Stepwise editing of an antibody Fv against an AlpA family transcriptional regulator

The target was an AlpA family transcriptional regulator from Sphaerotilaceae, possibly a single domain of it: MSAVNPSASGPEAKPRKTTAQPLHAAQIQDALLKLQTVSALTGLGKTSIYERIKTGEFKPVRLGTRCTRFRASDVNAWLQAQGK

The starting Fv, numbered sequentially along each chain, was: VH: QVQLLESGGKLVKPGGSLRLSCAASGFSLDGYNMIWIRQAPGKGLEWISYISPISDFIIYADSLMGRFTISRDNAKNSLYLQMNSLRTEDTAVYYCARLDDYDDSEDPEIYGLNHWGQGTLVTVSS VL: DIVMTQSPLSLPVTPGEPASISCRSSQSLLDSDGNTQLEWYLQKPGQSPQLLIYLVSNRYSGVPDRFSGSGSGTDFTLKISRVEAEDAGVYYCMQGRQDPHTFGGGTKVEIK

Computed backbone of the complex, before any changes:
């Protein structure tokens, strides 16, 4: 009986549970970006993003204990500063 | 190995104060949300306080009525709960727990309240 | 606050038989990202709670496949297909949809 794994994609890795935000959301001024989106746009991992929160380089928007966001304008300003 | 260890629970009189500690080992606290949860004897679980990784966002259950203060010292890898104006209904085992939220994580193995301490008993009695 | 109501309060079970625990929330647990923020915890006698199920139906690492979660909106169920002696304890549902996070009152599973 081969079709009896209804909840998992396979034995090697669990599927991601976080709903991805479309990357074009970063083009909207004042859009609130998920950490995943910031990671995809900047190339930074979670640890590196948190280090920049500590320094004030990234300013999180805390909407709840399970809901942290980042303003697109802040992320884009950071990207422009790196592109020089 | 991730471990959390609460300490400081003891017998105190009503109106007294007590500070609980939660020492973390096997991971660095500074990347994680932390929560205090309590359980009165023979009763269910009650979420009581939350603190973000850099202490910029803190929430308390309304039942605490401003009497408790959560804090962290990431350099000492420790979480604290300062309890003031203690009442008999504060008698409970107090747990610290690490809150992992997949929304903030690239690692699919990090979810929910996946690590709890063993608890420390606070008894408030005349 | 979101109220979480569990039933039954006590559930005696013969080893090898199924068990089913119900949890109902006073509001939908579906968030704006399409995730339903419902978790199940087990507290075995003398132990700290441990995570069993997250996001309604996903087993946490190391949780046996006899545990399954289901439901949507406000109605949720934890099932144990064949109860073992080690499954004894108090089961709690918890919502993470709103702060403060809130637990159900617990269901004590006892092995007969």

All structures and binding outcomes described here were computed, and none was measured.

The first step, heavy S52Y + heavy D104S, scored below the starting design. Heavy S52, in CDR-H2, had grazed target R62, while heavy D104, in CDR-H3, had lain at the margin of target L35, K46 and Y50. The edited Fv could not be placed reliably on the target. The tyrosine may have been too bulky, or an acid near the lysine may have been missed, but the two effects could not be separated.

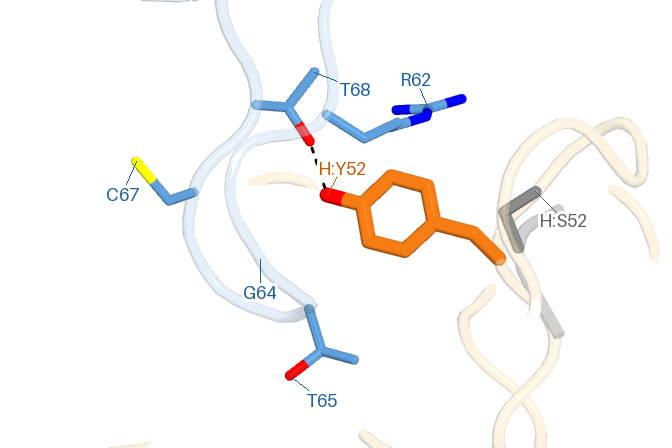
Heavy S52Y beside target R62, G64 and T65, with the old side chain in gray, the new one in orange and target residues in blue. These views use one predicted model apiece and draw its polar contacts as dashes; the text counts only contacts that most of the models share.

Heavy Y50K + heavy L99F was predicted to impair binding. The tyrosine in CDR-H2 had rested against target T65 and the leucine in CDR-H3 against target R66, neighbours in one loop. The variant had no dependable binding arrangement. A positive charge near an arginine could have been unfavorable, as could a rigid ring in a space that had held leucine.

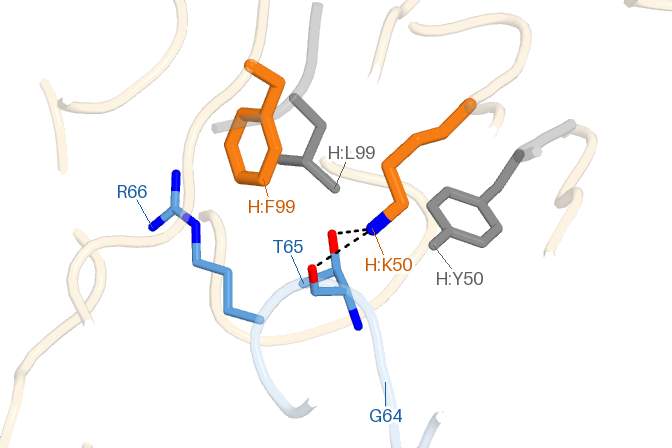
Heavy Y50K + heavy L99F with target G64, T65 and R66.

The next step, heavy Y50L + light D99S, also ranked lower than the start. Both original residues had held target T65: the tyrosine by packing, and the CDR-L3 aspartate by packing and by hydrogen bonds to its side chain and backbone. The position of the edited Fv was uncertain, perhaps because smaller side chains loosened the hold on this threonine from both chains at once.

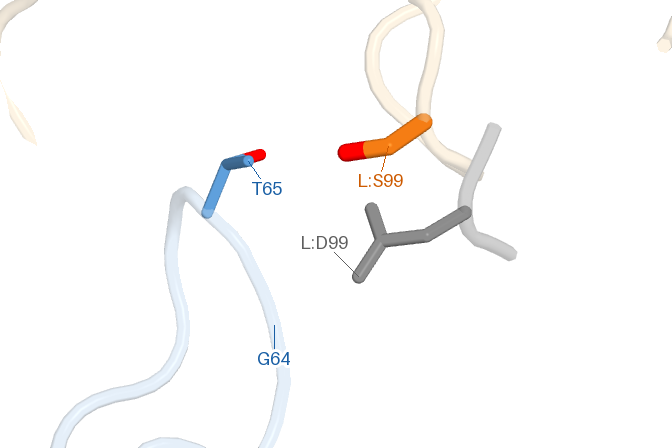
Light D99S near target G64 and T65.

With heavy S105N + light H101L, the ranking was essentially unchanged, and the edits were not kept. Heavy S105 had lacked a steady partner, and the asparagine brushed target Q36 and K46. In CDR-L3, the leucine lost the histidine's packing against target T65 and R66, and the pose shifted. Either the changes offset each other or neither mattered much here.

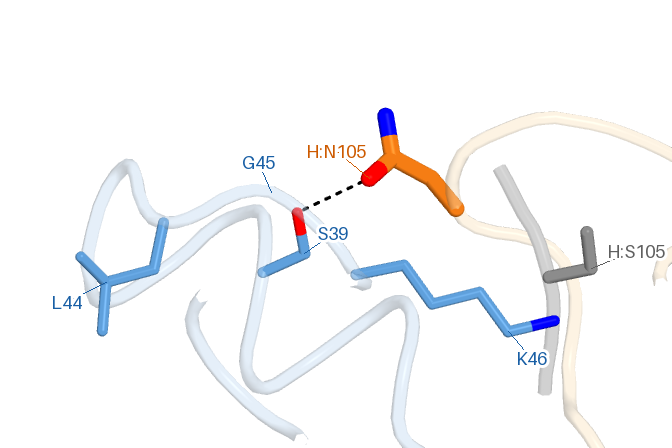
Heavy S105N near target S39, G45 and K46, with the old binder superimposed on the new pose.

Heavy I54A + light Q37N likewise scored level with the starting design. Alanine in CDR-H2 still lay against target I53 and K54, suggesting that this helix did not demand a large partner. The shorter amide in CDR-L1 gave up its hydrogen bond to target R66. Possibly in compensation, heavy Y102 came to pack against that arginine and hydrogen-bond to it, and heavy D104 settled against target K46.

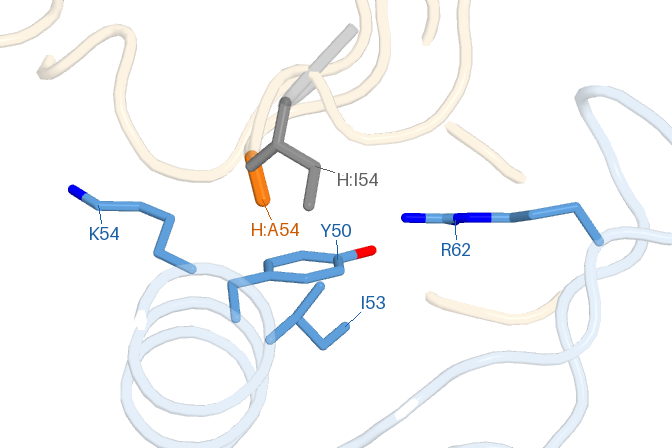
Heavy I54A with target Y50, I53, K54 and R62.

Heavy D56E + light D99Y was predicted to diminish binding. Heavy D56 had formed a salt bridge from CDR-H2 to target R62, and light D99 had hydrogen-bonded to target T65. No trustworthy complex emerged. Glutamate preserved the charge at a longer reach, whereas tyrosine replaced a compact carboxylate with a large ring, making it the likelier, though unproven, cause.

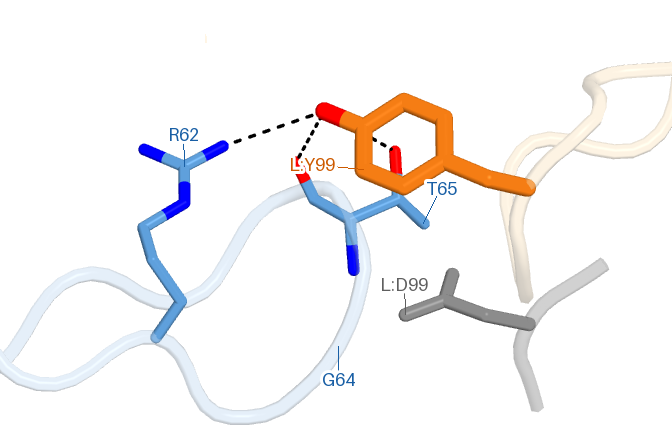
Light D99Y beside target R62, G64 and T65.

Light D99S + light H101T scored below the start as well. These CDR-L3 residues had together covered target T65 and R66, and their replacement left the Fv without a well-defined placement. Every variant lacking light D99 had now behaved this way, which suggested that its carboxylate anchored the loop, although it had never been edited alone.

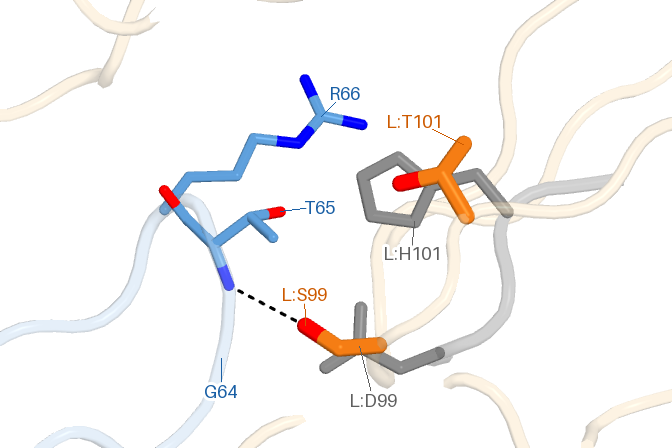
Light D99S + light H101T with target G64, T65 and R66.

Heavy I54Y + light Y60Q ranked neither higher nor lower, so the starting Fv remained the best design so far. The pose moved, but tyrosine met target I53 and K54 as isoleucine and alanine had, consistent with a site tolerant of size. Light position 60, in CDR-L2, had no stable contact before or after.

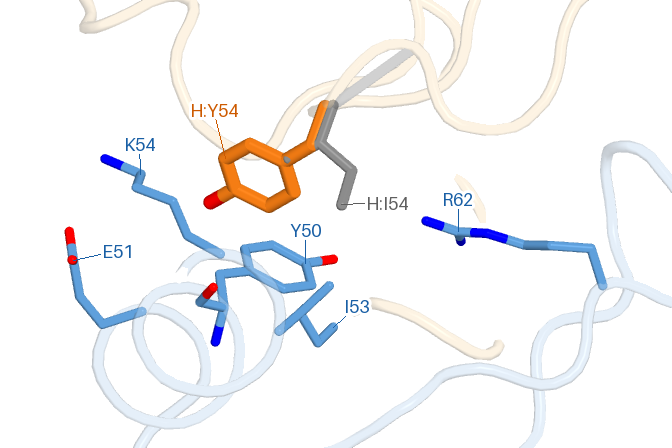
Heavy I54Y with target Y50, I53, K54 and R62.

Heavy G31I + heavy E106D was predicted to boost binding greatly, and both edits were carried forward. The CDR-H1 glycine had only skimmed target K46 and Y50, whereas isoleucine packed against the tyrosine. In CDR-H3, heavy E106 had had no regular partner, and the aspartate came just within reach of target K46. Burying a hydrophobic side chain against an aromatic ring was the more obvious explanation, but the gain belonged to the pair.

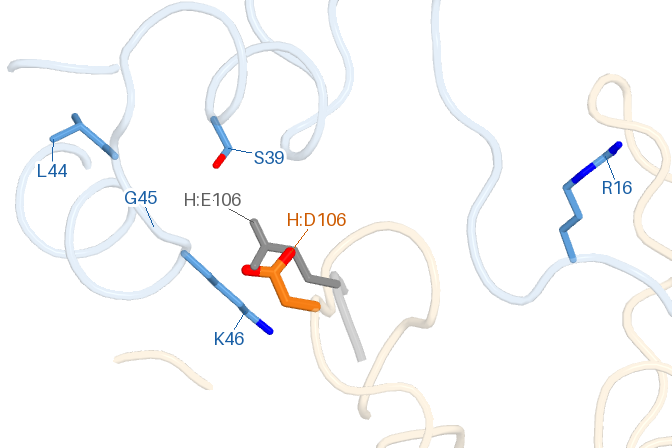
Heavy E106D near target R16, S39, G45 and K46.

Heavy F57L + light N58G scored about the same as the new best design so far and was set aside. Leucine in CDR-H2 kept the phenylalanine's contacts with target R62 and G64 but not T65, while the CDR-L2 glycine glanced off target P15, where asparagine had had no lasting contact. Elsewhere, heavy D56 drew against target R62, light D33 and N35 gained hydrogen bonds to target T18, and light Y54 left target K17. These exchanges appeared to balance.

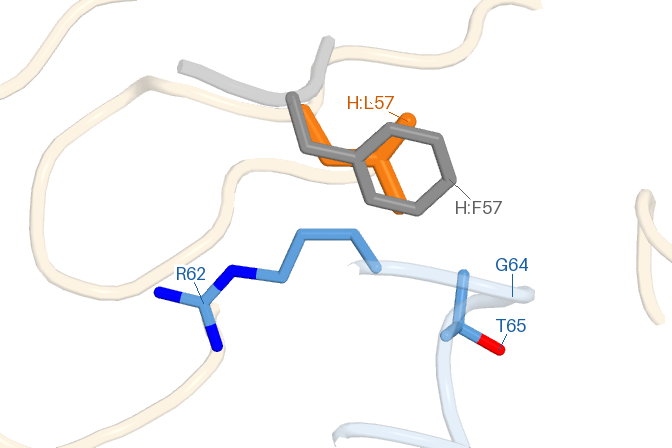
Heavy F57L beside target R62, G64 and T65.

Heavy D104E + heavy S105N ranked higher and became the best design so far. Glutamate retained the aspartate's packing on target L35 and its hydrogen bond to target Y50, and added packing and a salt bridge with target K46. The asparagine made a backbone hydrogen bond to target Q36, where serine had merely grazed target T18, and heavy I31 also engaged target K46. Since heavy S105N had earlier been part of a neutral pair, the longer acid seemed the likelier contributor.

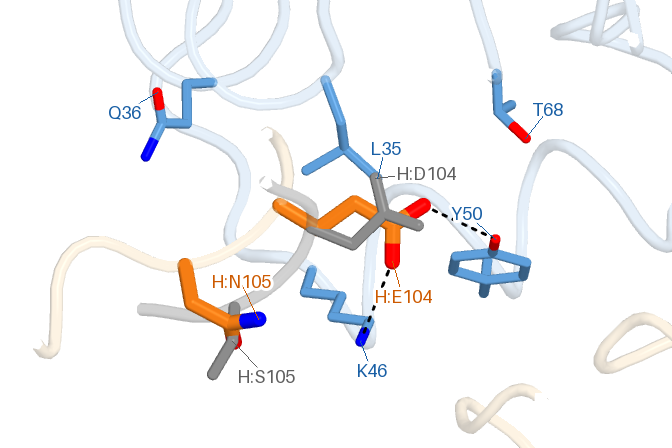
Heavy D104E + heavy S105N with target L35, Q36, K46 and Y50.

Heavy I54L + heavy G112E was predicted to impair binding. Leucine kept contact with target I53 and added K54, while the CDR-H3 glutamate lost the glycine's faint contact with target R66. In the shifted pose, heavy I31 left target K46 and heavy D101 left target R66, although heavy Y102, D103 and P108 gained contacts with target K46, K17 and Q36, respectively. Given the earlier tolerance at heavy position 54, an indirect effect of the glutamate was plausible.

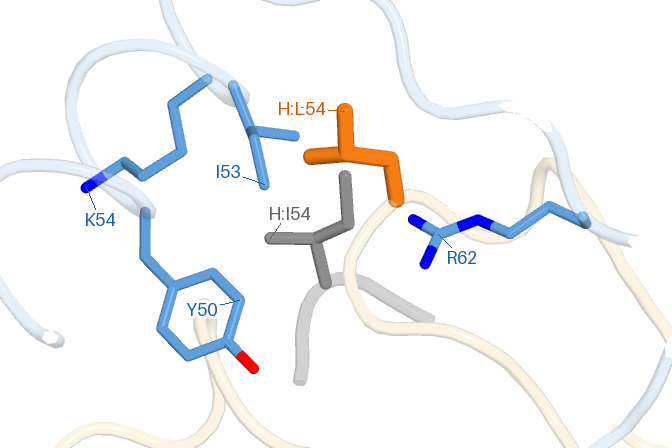
Heavy I54L with target Y50, I53, K54 and R62.

Heavy D100E + heavy E104D scored below the best design so far. Lengthening heavy position 100 in CDR-H3 traded a marginal contact with target R66 for a salt bridge to target K46. The shortened acid at heavy position 104, however, lost its hold on target L35, K46 and Y50, and heavy I31 disengaged from the lysine. A salt bridge from another position apparently could not make up for those losses.

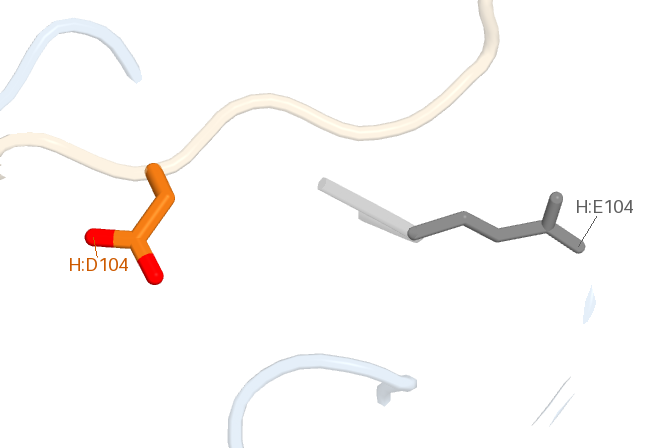
Heavy E104D, with the old binder superimposed on the new pose and no target residue near enough to be drawn.

Heavy Y102P + heavy G112K was predicted to improve binding, and both edits were retained. The CDR-H3 tyrosine had lain against target T18 and R66 and hydrogen-bonded to the latter, whereas proline only brushed target L35 and K46. The lysine found no steady partner. As the pose shifted, heavy D101 gained a backbone hydrogen bond to target K46, along with packing and a hydrogen bond to target Y50, while heavy I31 left target K46 and heavy P53 left target Y50. The edited residues' own contacts did not explain the gain, which may have come from a reshaped CDR-H3.

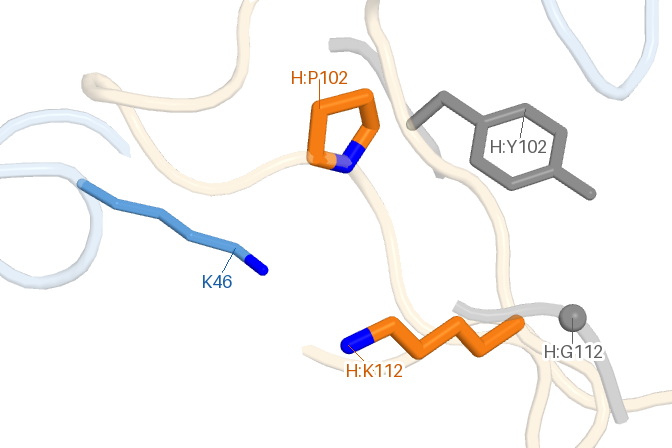
Heavy Y102P + heavy G112K near target K46, with the old binder superimposed on the new pose.

Heavy E104D + heavy Y111L ranked lower than that design. The glutamate had fitted against target S39, G45 and K46 and hydrogen-bonded to the lysine's backbone, but aspartate scarcely reached the lysine. Leucine in CDR-H3 kept a backbone hydrogen bond with target R66 without the tyrosine's packing. The pose moved, bringing heavy D30 close to the like charge of target E51 and heavy I31 against target K54. Heavy D101 exchanged its hydrogen bonds and packing at target K46 and Y50 for a salt bridge to the lysine. The result again suggested that reach mattered at heavy position 104.

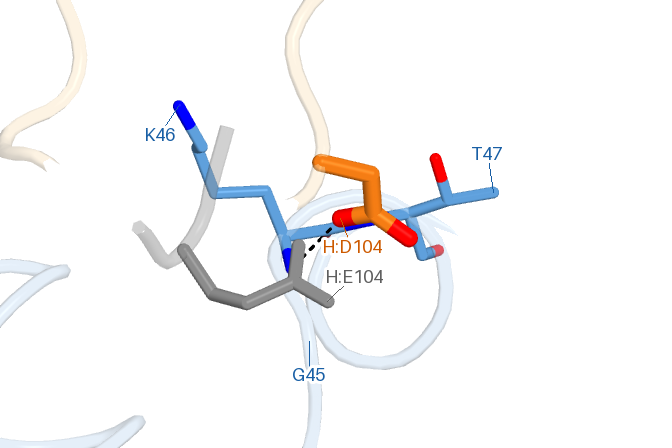
Heavy E104D near target G45, K46 and T47, with the old binder superimposed on the new pose.

Heavy L99H + light H101L was predicted to diminish binding. The new heavy-chain histidine packed against target T65 and R66 and hydrogen-bonded to the arginine, where leucine had made only light contact, while the light-chain edit largely withdrew from the same residues. The accompanying shift cost the packing of heavy D101 on target Y50 and of heavy E104 on target S39, as well as the salt bridge from heavy D103 to target K46. A local gain thus seemed to come at the expense of the rest of CDR-H3.

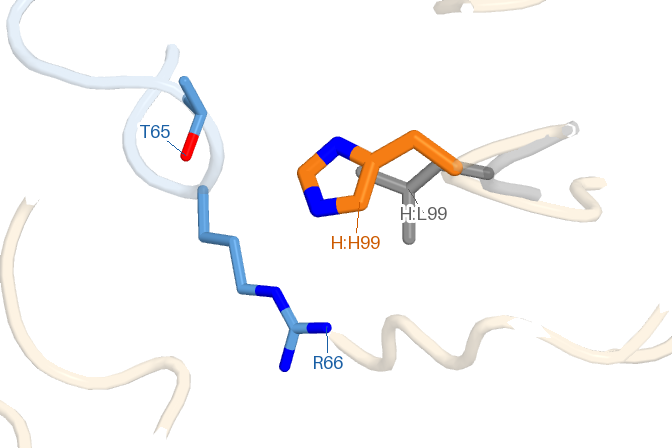
Heavy L99H beside target T65 and R66, with the old binder superimposed on the new pose.

The best design overall carried heavy G31I + Y102P + D104E + S105N + E106D + G112K, with the light chain unchanged. It ranked far higher than the start, and its interface was predicted with confidence.

Its sequence was: VH: QVQLLESGGKLVKPGGSLRLSCAASGFSLDIYNMIWIRQAPGKGLEWISYISPISDFIIYADSLMGRFTISRDNAKNSLYLQMNSLRTEDTAVYYCARLDDPDENDDPEIYKLNHWGQGTLVTVSS VL: DIVMTQSPLSLPVTPGEPASISCRSSQSLLDSDGNTQLEWYLQKPGQSPQLLIYLVSNRYSGVPDRFSGSGSGTDFTLKISRVEAEDAGVYYCMQGRQDPHTFGGGTKVEIK

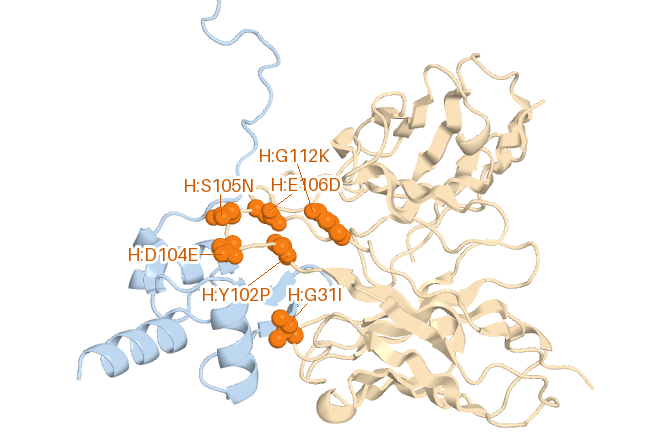
The whole final complex, with the target in pale blue, the binder in pale orange and side chains that differ from the start as orange spheres.

Taken together, the predictions favored acidic side chains facing this target's basic residues: heavy D30 at target K54, heavy D56 at R62, heavy D103 at K46, heavy E109 at R69, light D33 at K34 and light E39 at R66. Around target T65 and R66, they favored keeping the carboxylate of light D99 and the ring of heavy Y50, supported by light Q37, light H101 and heavy Y111. Around target K46 and Y50, they favored a hydrophobic residue at heavy 31, hydrogen bonding from heavy D101 and the reach of glutamate at heavy 104. Heavy D107 added hydrogen bonds to target T18 and T19, while heavy 54 and 57 supplied packing with some latitude in the side chain.

The predictions argued against replacing light D99 or heavy Y50, shortening heavy E104, or winning a local contact by displacing CDR-H3 from target K46 and Y50. Acid was not a universal benefit, since glutamate at heavy 112 accompanied a loss and lysine there a gain. Because every step changed two residues, these preferences remained inferences from paired edits.